# Residue replacements in a nanobody against formylmethanofuran dehydrogenase

The nanobody covers a surface of formylmethanofuran dehydrogenase from Methanomicrobia made of strands, a short helix and neighbouring loops, where hydrophobic side chains lie among charged ones. All structures and outcomes here come from computation rather than experiment.

Target sequence: MAGDEMRIVTFRDIFQSEAQEMGRYSQEYQDLSAVVRLDQLDMKRLGLKDGQRVAVEGDSGTVVVTARTSDESPHPGVALMPNSPWSNRLVPEETDESRIPEFKNLKGRIVATEEKVKPISELLEELKG

Starting nanobody: EVQLVESGGGLVQPGGSLRLSCAASGRTSSIGTMAWFRQAPGQEREFVAGIVLVIGYLLYADSVRGRFTNSRDNSKNTLYLQMNSLRAEDTAVYYCAATREPYISSRSLQKAELYWGQGTLVTVSS

Computed backbone of the complex, before any changes:
């Protein structure tokens, strides 16, 4: 076990929402959504490079996304993911939607993978499963 | 509902410093991002600085980076903007803004639906 669990915080991206409205099955929407932004120190510690595919392994599920380096403000120990069908794979099933945390304050492990990022159609079918 | 009240504006000479405050009240536990915007006469309102509250993630416009510092006092629900090395082009009405969601991009934050304060005037003049 890598032993390095990270806090995962989700965020709002208006350009991602605009891409979704124009074509939620598009590569543009996927490129904006299926990402995890990591602090430079965490990228180095985990041996990851910008653009590398990673598995984000949480208690409720695992999702493959592209790792991107954050460089605006430090956030060691915290991984940032856009709200999306990909990040929702990490969210526990909810029976009371009024209880969903505003930030979806999750935990998970991040590891390099050879797996592909699943297209949205496949991801949504698995949630219905 | 969130209410935002700015204070600390005034007249200052070029090269001087000023500290703005934004006191948030109401449903403040639901705020994810706070920001400062400014509007000079005859210009559109522009982003100045922001902070994602849960993690302290800081955003700055290029025109103020290195001169302005965002910070907050969690115990008072107050956002501060420390403005140093002020220039005439910094003259504007400064607005505090807030929204529920975390925004880690100034471009997205500029398009977000925001709660606004009433503004505080900063004049940089000799």
């Amino acid at each position: 076990m890598a032993g390095d669990e990270m806090r995962i915080v989700t965020f709002r991206d208006i350009f991602q929402s605009e891409a979704q409205e124009m074509g939620r099955y598009s590569q543009e929407y996927q490129d904006l959504s299926a990402v995890v932004r990591l602090d430079q120190l965490d990228m180095k510690r985990l041996g990851l490079k910008d653009g590398q595919r990673v598995a984000v392994e949480g208690d409720s599920g695992t999702v493959v996304v592209t790792a991107r380096t954050s460089d605006e403000s430090p956030h060691p120990g915290v991984a940032l993911m856009p709200n999306s069908p990909w990040s929702n794979r990490l969210v526990p099933e909810e029976t009371d939607e009024s209880r969903i945390p505003e930030f979806k304050n999750l935990k998970g492990r991040i590891v390099a993978t050879e797996e592909k990022v699943k297209p949205i159609s496949e991801l949504l079918e698995e949630l219905k499963g | 509902e969130v209410q935002l009240v700015e204070s600390g504006g005034g007249l200052v000479q070029p090269g001087g410093s000023l500290r703005l405050s934004c006191a948030a009240s109401g449903r403040t536990s639901s705020i994810g991002t706070m920001a400062w915007f400014r509007q000079a006469p005859g210009q559109e309102r522009e982003f100045v600085a922001g902070i994602v509250l849960v993690i302290g993630y800081l955003l700055y416009a290029d025109s103020v980076r290195g001169r302005f510092t965002n910070s907050r006092d969690n115990s008072k629900n107050t956002l501060y903007l420390q403005m140093n090395s002020l220039r005439a082009e910094d003259t504007a009405v400064y607005y505090c803004a807030a929204t529920r969601e975390p925004y880690i991009s100034s471009r997205s934050l500029q398009k977000a639906e925001l709660y606004w304060g009433q503004g505080t005037l900063v004049t940089v003049s000799s």

Numbering runs sequentially along each chain, not by an antibody scheme. Initially, CDR2 lies against the target's Glu72, Ser73, His75, Val78 and Leu80, while CDR3 covers its Phe11, Arg12, Ile14, Phe15 and Glu18. Replacements are always in the binder, and each round is compared with the best design so far.

## Round 1: Gly56→Asp and Tyr103→Phe

With Gly56→Asp and Tyr103→Phe, predicted binding is greatly reduced. Originally, Gly56 in CDR2 grazes the target's Ser73, and Tyr103 in CDR3 rests on its Arg12 and Ile14. The variant has no reliable placement, so the added charge and the lost hydroxyl both remain possible causes.

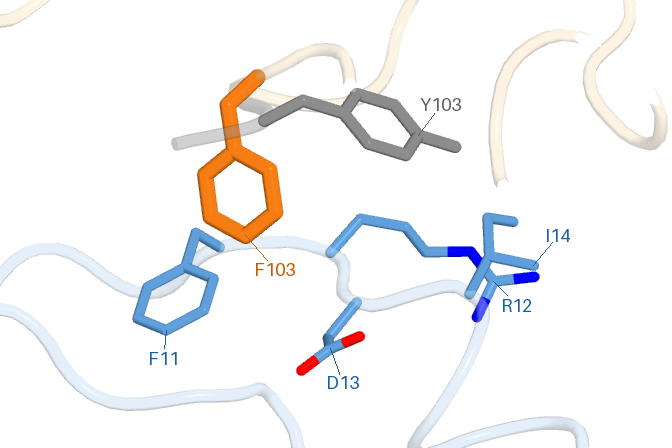
Tyr103→Phe overlaid on the earlier pose near target Phe11, Arg12, Asp13 and Ile14, with the old side chain gray, the new one orange and target residues blue. Each close-up shows one of several predicted models, with close polar atoms joined by dashes; only those that persist from model to model count as bonds in the text.

## Round 2: Ile31→Thr and Tyr103→Asn

Predicted binding drops sharply with Ile31→Thr and Tyr103→Asn, and no dependable complex emerges. Ile31 in CDR1 only brushes the target's Phe103, so losing the ring that covers its Arg12 and Ile14 is the likelier cause.

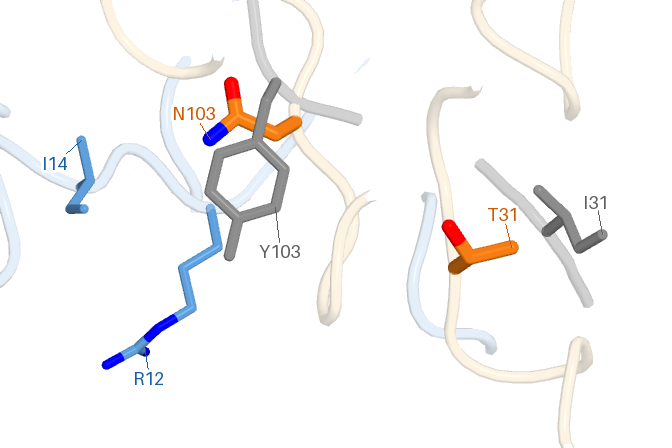
Tyr103→Asn and Ile31→Thr, with target Arg12 and Ile14.

## Round 3: Ile31→Val and Ile104→Leu

Ile31→Val and Ile104→Leu greatly reduce predicted binding, leaving the pose uncertain. Unlike the peripheral Ile31, Ile104 in CDR3 sits against the target's Phe11 and Leu80. Leucine is similarly hydrophobic but branches differently, so shape may matter here, although neither replacement is tested alone.

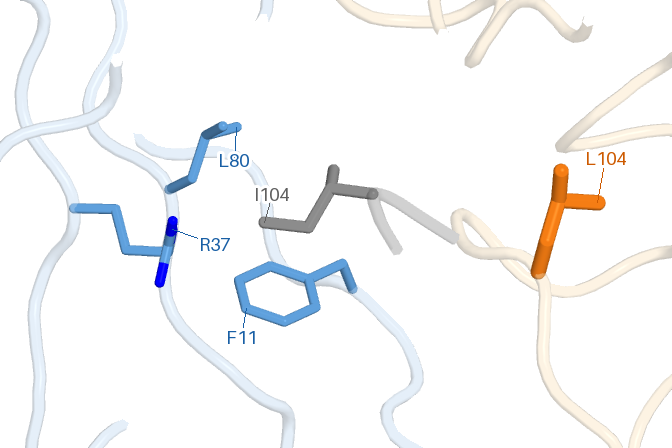
Ile104→Leu overlaid on the earlier pose, with target Phe11, Arg37 and Leu80.

## Round 4: Gly32→Gln, Leu59→Phe and Tyr103→Asn

Combining Gly32→Gln, Leu59→Phe and Tyr103→Asn also lowers predicted binding steeply. Larger side chains arrive where Gly32 skims the target's Phe103 and Leu59 meets its Glu72, while the tyrosine ring disappears. Without a trustworthy pose, their effects cannot be separated.

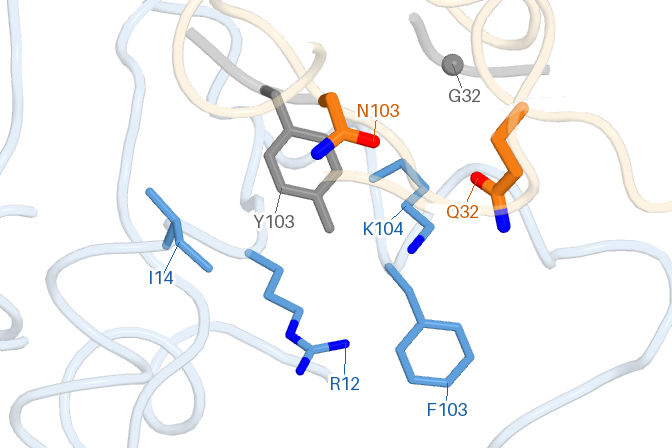
Gly32→Gln and Tyr103→Asn, with target Arg12, Ile14, Phe103 and Lys104.

## Round 5: Tyr103→Asn

With Tyr103→Asn alone, predicted binding is greatly reduced and the placement is again unreliable. This replacement is therefore sufficient to account for rounds 2 and 4. A short amide probably cannot match the broad surface that tyrosine offers the target's Arg12 and Ile14.

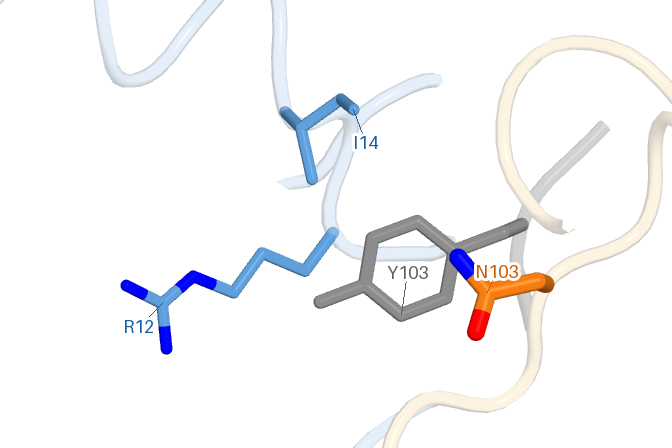
Tyr103→Asn beside target Arg12 and Ile14.

## Round 6: Tyr57→Leu

Tyr57→Leu reduces predicted binding. The CDR2 tyrosine spans the target's Glu72, Ser73, His75 and Leu80, whereas leucine reaches only Ser73. The binder's Leu59 also loses contact with Glu72. Hydrophobicity without the ring's reach appears insufficient.

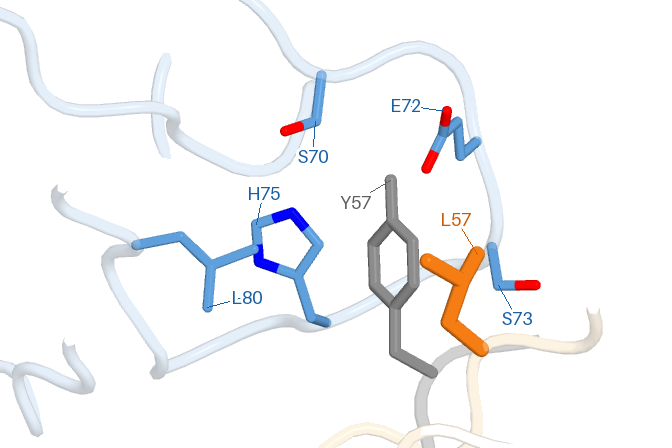
Tyr57→Leu among target Ser70, Glu72, Ser73, His75 and Leu80.

## Round 7: Tyr57→Asp

After Tyr57→Asp, predicted binding is greatly reduced, with no credible pose. Aspartate probably both vacates the space the ring fills and brings an unfavorable negative charge near the target's Glu72.

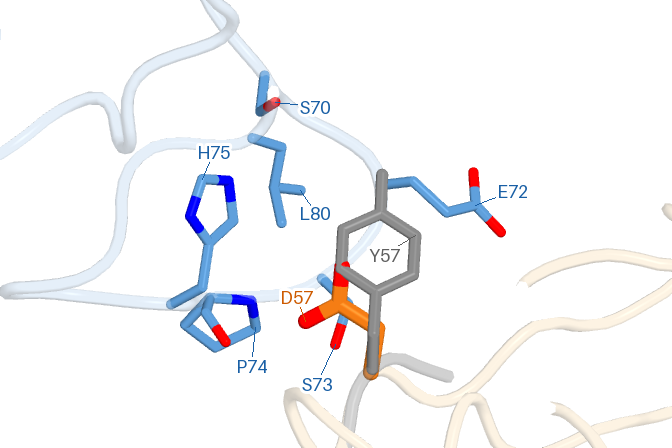
Tyr57→Asp overlaid on the earlier pose, with target Glu72, Ser73, His75 and Leu80.

## Round 8: Gly32→Ala, Val54→Glu and Lys111→Arg

Predicted binding is improved by Gly32→Ala, Val54→Glu and Lys111→Arg. Glu54 in CDR2 keeps valine's contact with the target's Phe103 and adds a salt bridge to its Arg7. Ala32 still only grazes Phe103, and Arg111 in CDR3 preserves lysine's contacts with the target's Ile14 and Phe15 and its salt bridge to Glu18. The binder's Glu101 also no longer lies close to the like-charged target Glu102.

The new salt bridge is a plausible explanation, but is not isolated. All three replacements are carried forward.

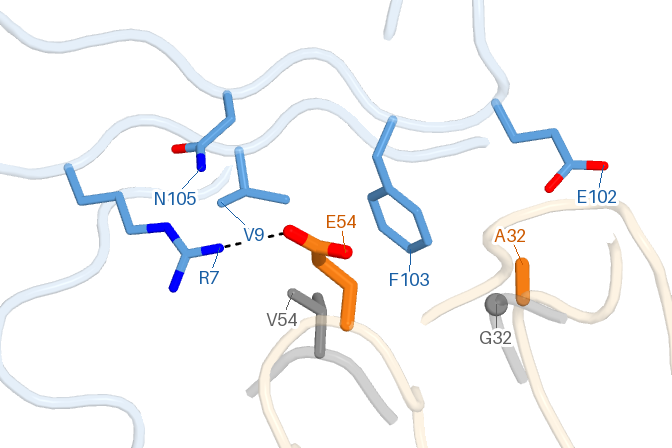
Val54→Glu and Gly32→Ala, with target Arg7, Val9, Glu102 and Phe103.

## Round 9: Tyr57→Ile, Ile104→Asn and Ser108→Thr

Tyr57→Ile, Ile104→Asn and Ser108→Thr together greatly reduce predicted binding, and the pose becomes uncertain. The CDR2 ring is removed, and a polar group replaces the hydrophobic partner of the target's Phe11 and Leu80. A methyl group is also added where Ser108 hydrogen-bonds to the target's Ile14 backbone. Any of these could contribute.

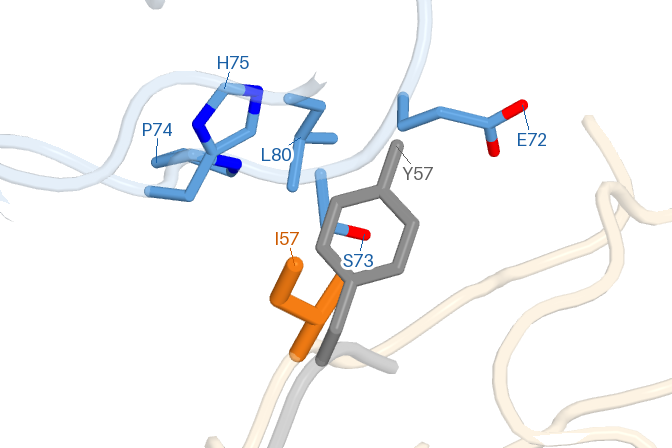
Tyr57→Ile, with target Glu72, Ser73, His75 and Leu80.

## Round 10: Arg100→Glu and Ser105→Asp

With Arg100→Glu and Ser105→Asp in CDR3, predicted binding is improved. The old residues only brush the target's Glu102 and Glu72, respectively. Glu100 has no persistent partner, and Asp105 approaches the like-charged target Asp13. Elsewhere, the binder's framework Arg65 regains a salt bridge to Glu72 present in the starting design, while its Arg111 leaves the target's Phe15.

The new residues' own contacts do not explain the gain. Both replacements are kept.

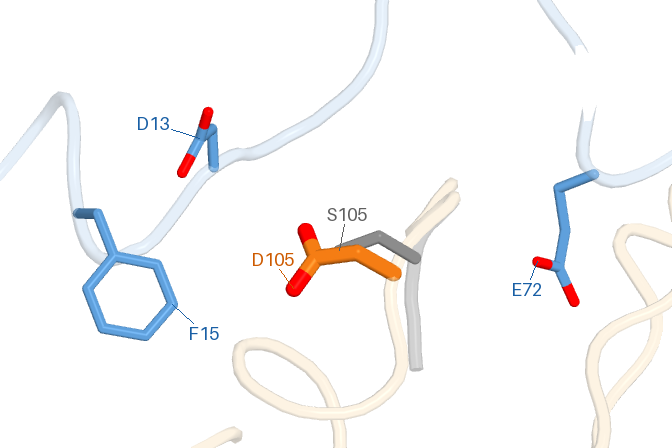
Ser105→Asp, with target Asp13, Phe15 and Glu72.

## Round 11: Ile55→Lys and Tyr57→Asn

Predicted binding falls heavily with Ile55→Lys and Tyr57→Asn, leaving no dependable placement. A charged side chain replaces the one lying on the target's hydrophobic Val78, and the Tyr57 ring is lost again. The latter may suffice, so lysine's share is unknown.

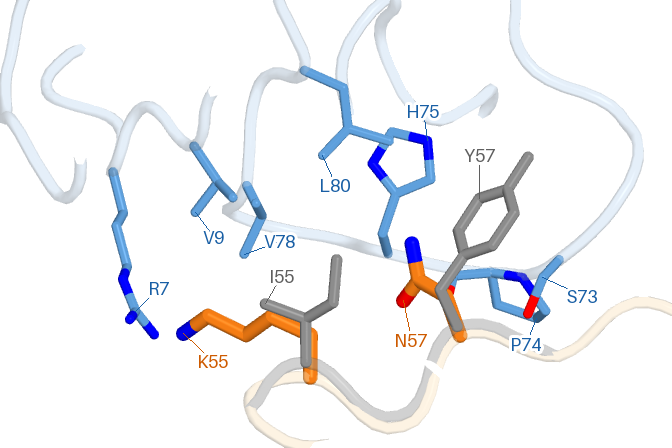
Tyr57→Asn and Ile55→Lys overlaid on the earlier pose, with target Ser73, His75, Val78 and Leu80.

## Round 12: Tyr103→Ala and Asp105→Lys

Tyr103→Ala with Asp105→Lys greatly reduces predicted binding, and the complex cannot be placed reliably. Lysine might in principle suit the target's Asp13, but any benefit is probably masked because alanine cannot cover its Arg12 and Ile14.

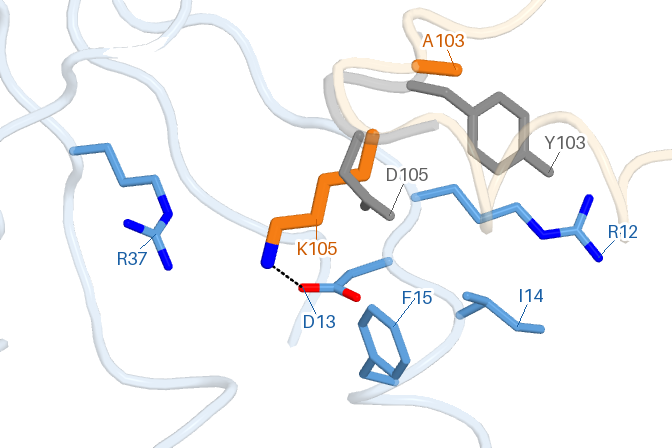
Asp105→Lys and Tyr103→Ala, with target Arg12, Asp13, Ile14 and Arg37.

## Round 13: Tyr103→Arg

For Tyr103→Arg, predicted binding is greatly reduced. Arginine still touches the target's Arg12, but brings like charges together and loses Ile14. The binder's Ser108 shifts its hydrogen bond from the backbone of Ile14 to that of Arg12, and its Pro102 gains contact with the target's Val9. Length alone seems unable to substitute for a neutral ring.

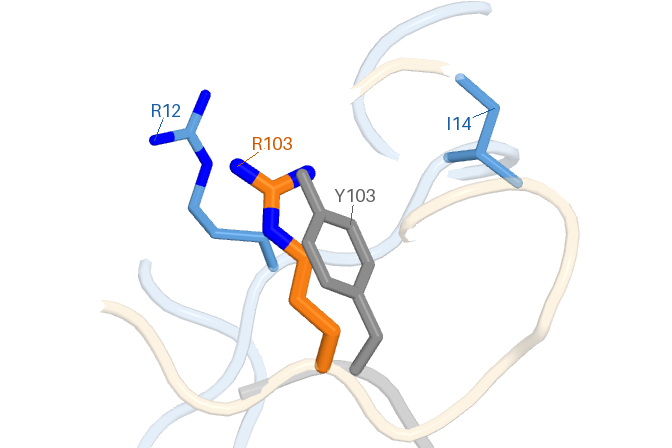
Tyr103→Arg beside target Arg12 and Ile14.

## Round 14: Pro102→Val

Pro102→Val improves predicted binding. Valine keeps this CDR3 position's contact with the target's Phe11 and its backbone hydrogen bond with Arg12, while also reaching Val9. Its branched side chain probably covers this hydrophobic strand surface more fully. The replacement is carried forward.

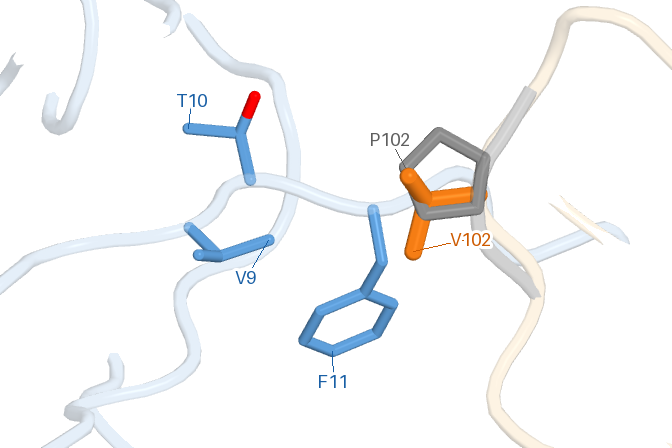
Pro102→Val beside target Val9, Thr10 and Phe11.

## Round 15: Leu58→Tyr, Leu59→Tyr and Asp105→Tyr

With Leu58→Tyr, Leu59→Tyr and Asp105→Tyr, predicted binding is reduced. Tyr105 removes the charge opposing the target's Asp13, lies against that residue and Phe11, and hydrogen-bonds to Arg37. The binder's Val102 gains contact with target Thr10, and Tyr58 keeps the backbone hydrogen bond to target Ser73.

However, Tyr59 gives up the target's Glu72 and only skims Ser73. The binder's Tyr57 loses Glu72 and Leu80, and its Arg65 salt bridge breaks. Losses around CDR2 apparently outweigh gains in CDR3.

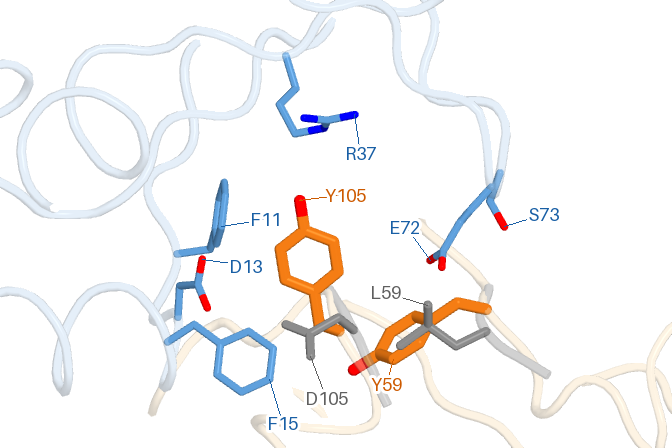
Asp105→Tyr and Leu59→Tyr, with target Phe11, Asp13, Arg37, Glu72 and Ser73.

## The resulting design

The best design overall comes from round 14 and carries Gly32→Ala, Val54→Glu, Arg100→Glu, Pro102→Val, Ser105→Asp and Lys111→Arg. Its predicted binding is greatly improved over the start, and its interface is modelled with confidence.

Final nanobody: EVQLVESGGGLVQPGGSLRLSCAASGRTSSIATMAWFRQAPGQEREFVAGIVLEIGYLLYADSVRGRFTNSRDNSKNTLYLQMNSLRAEDTAVYYCAATEEVYIDSRSLQRAELYWGQGTLVTVSS

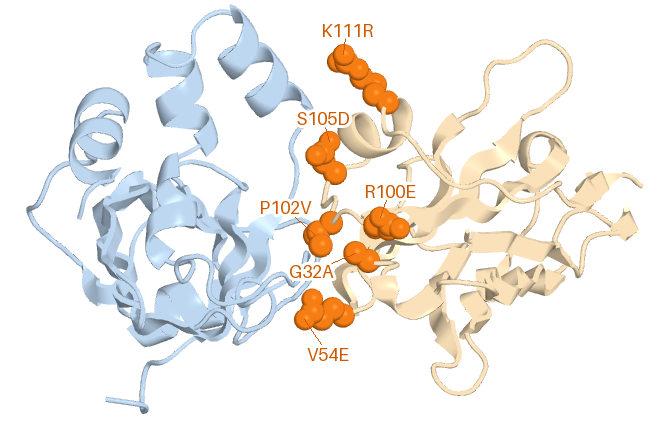
The final complex, with the target pale blue, the binder pale orange and side chains that differ from the start as orange spheres.

## What the target wants from a binder

The predictions favor tyrosine at binder position 57, spanning the target's Glu72, Ser73, His75 and Leu80, and at position 103, against its Arg12. They prefer valine to proline at 102, over the target's Val9 and Phe11. The best design also retains Ile55 on target Val78, Ile104 on Phe11 and Leu80, and Ser108 at the Ile14 backbone, though these positions are never varied alone.

Around these contacts, the favored design matches charges: binder Glu54, Glu101, Arg65 and Arg111 pair with target Arg7, Arg12, Glu72 and Glu18, respectively. The predictions argue against smaller side chains at 57 or 103, positive charge at 103, and combinations that loosen CDR2 from the target's Glu72, even when they add contacts elsewhere.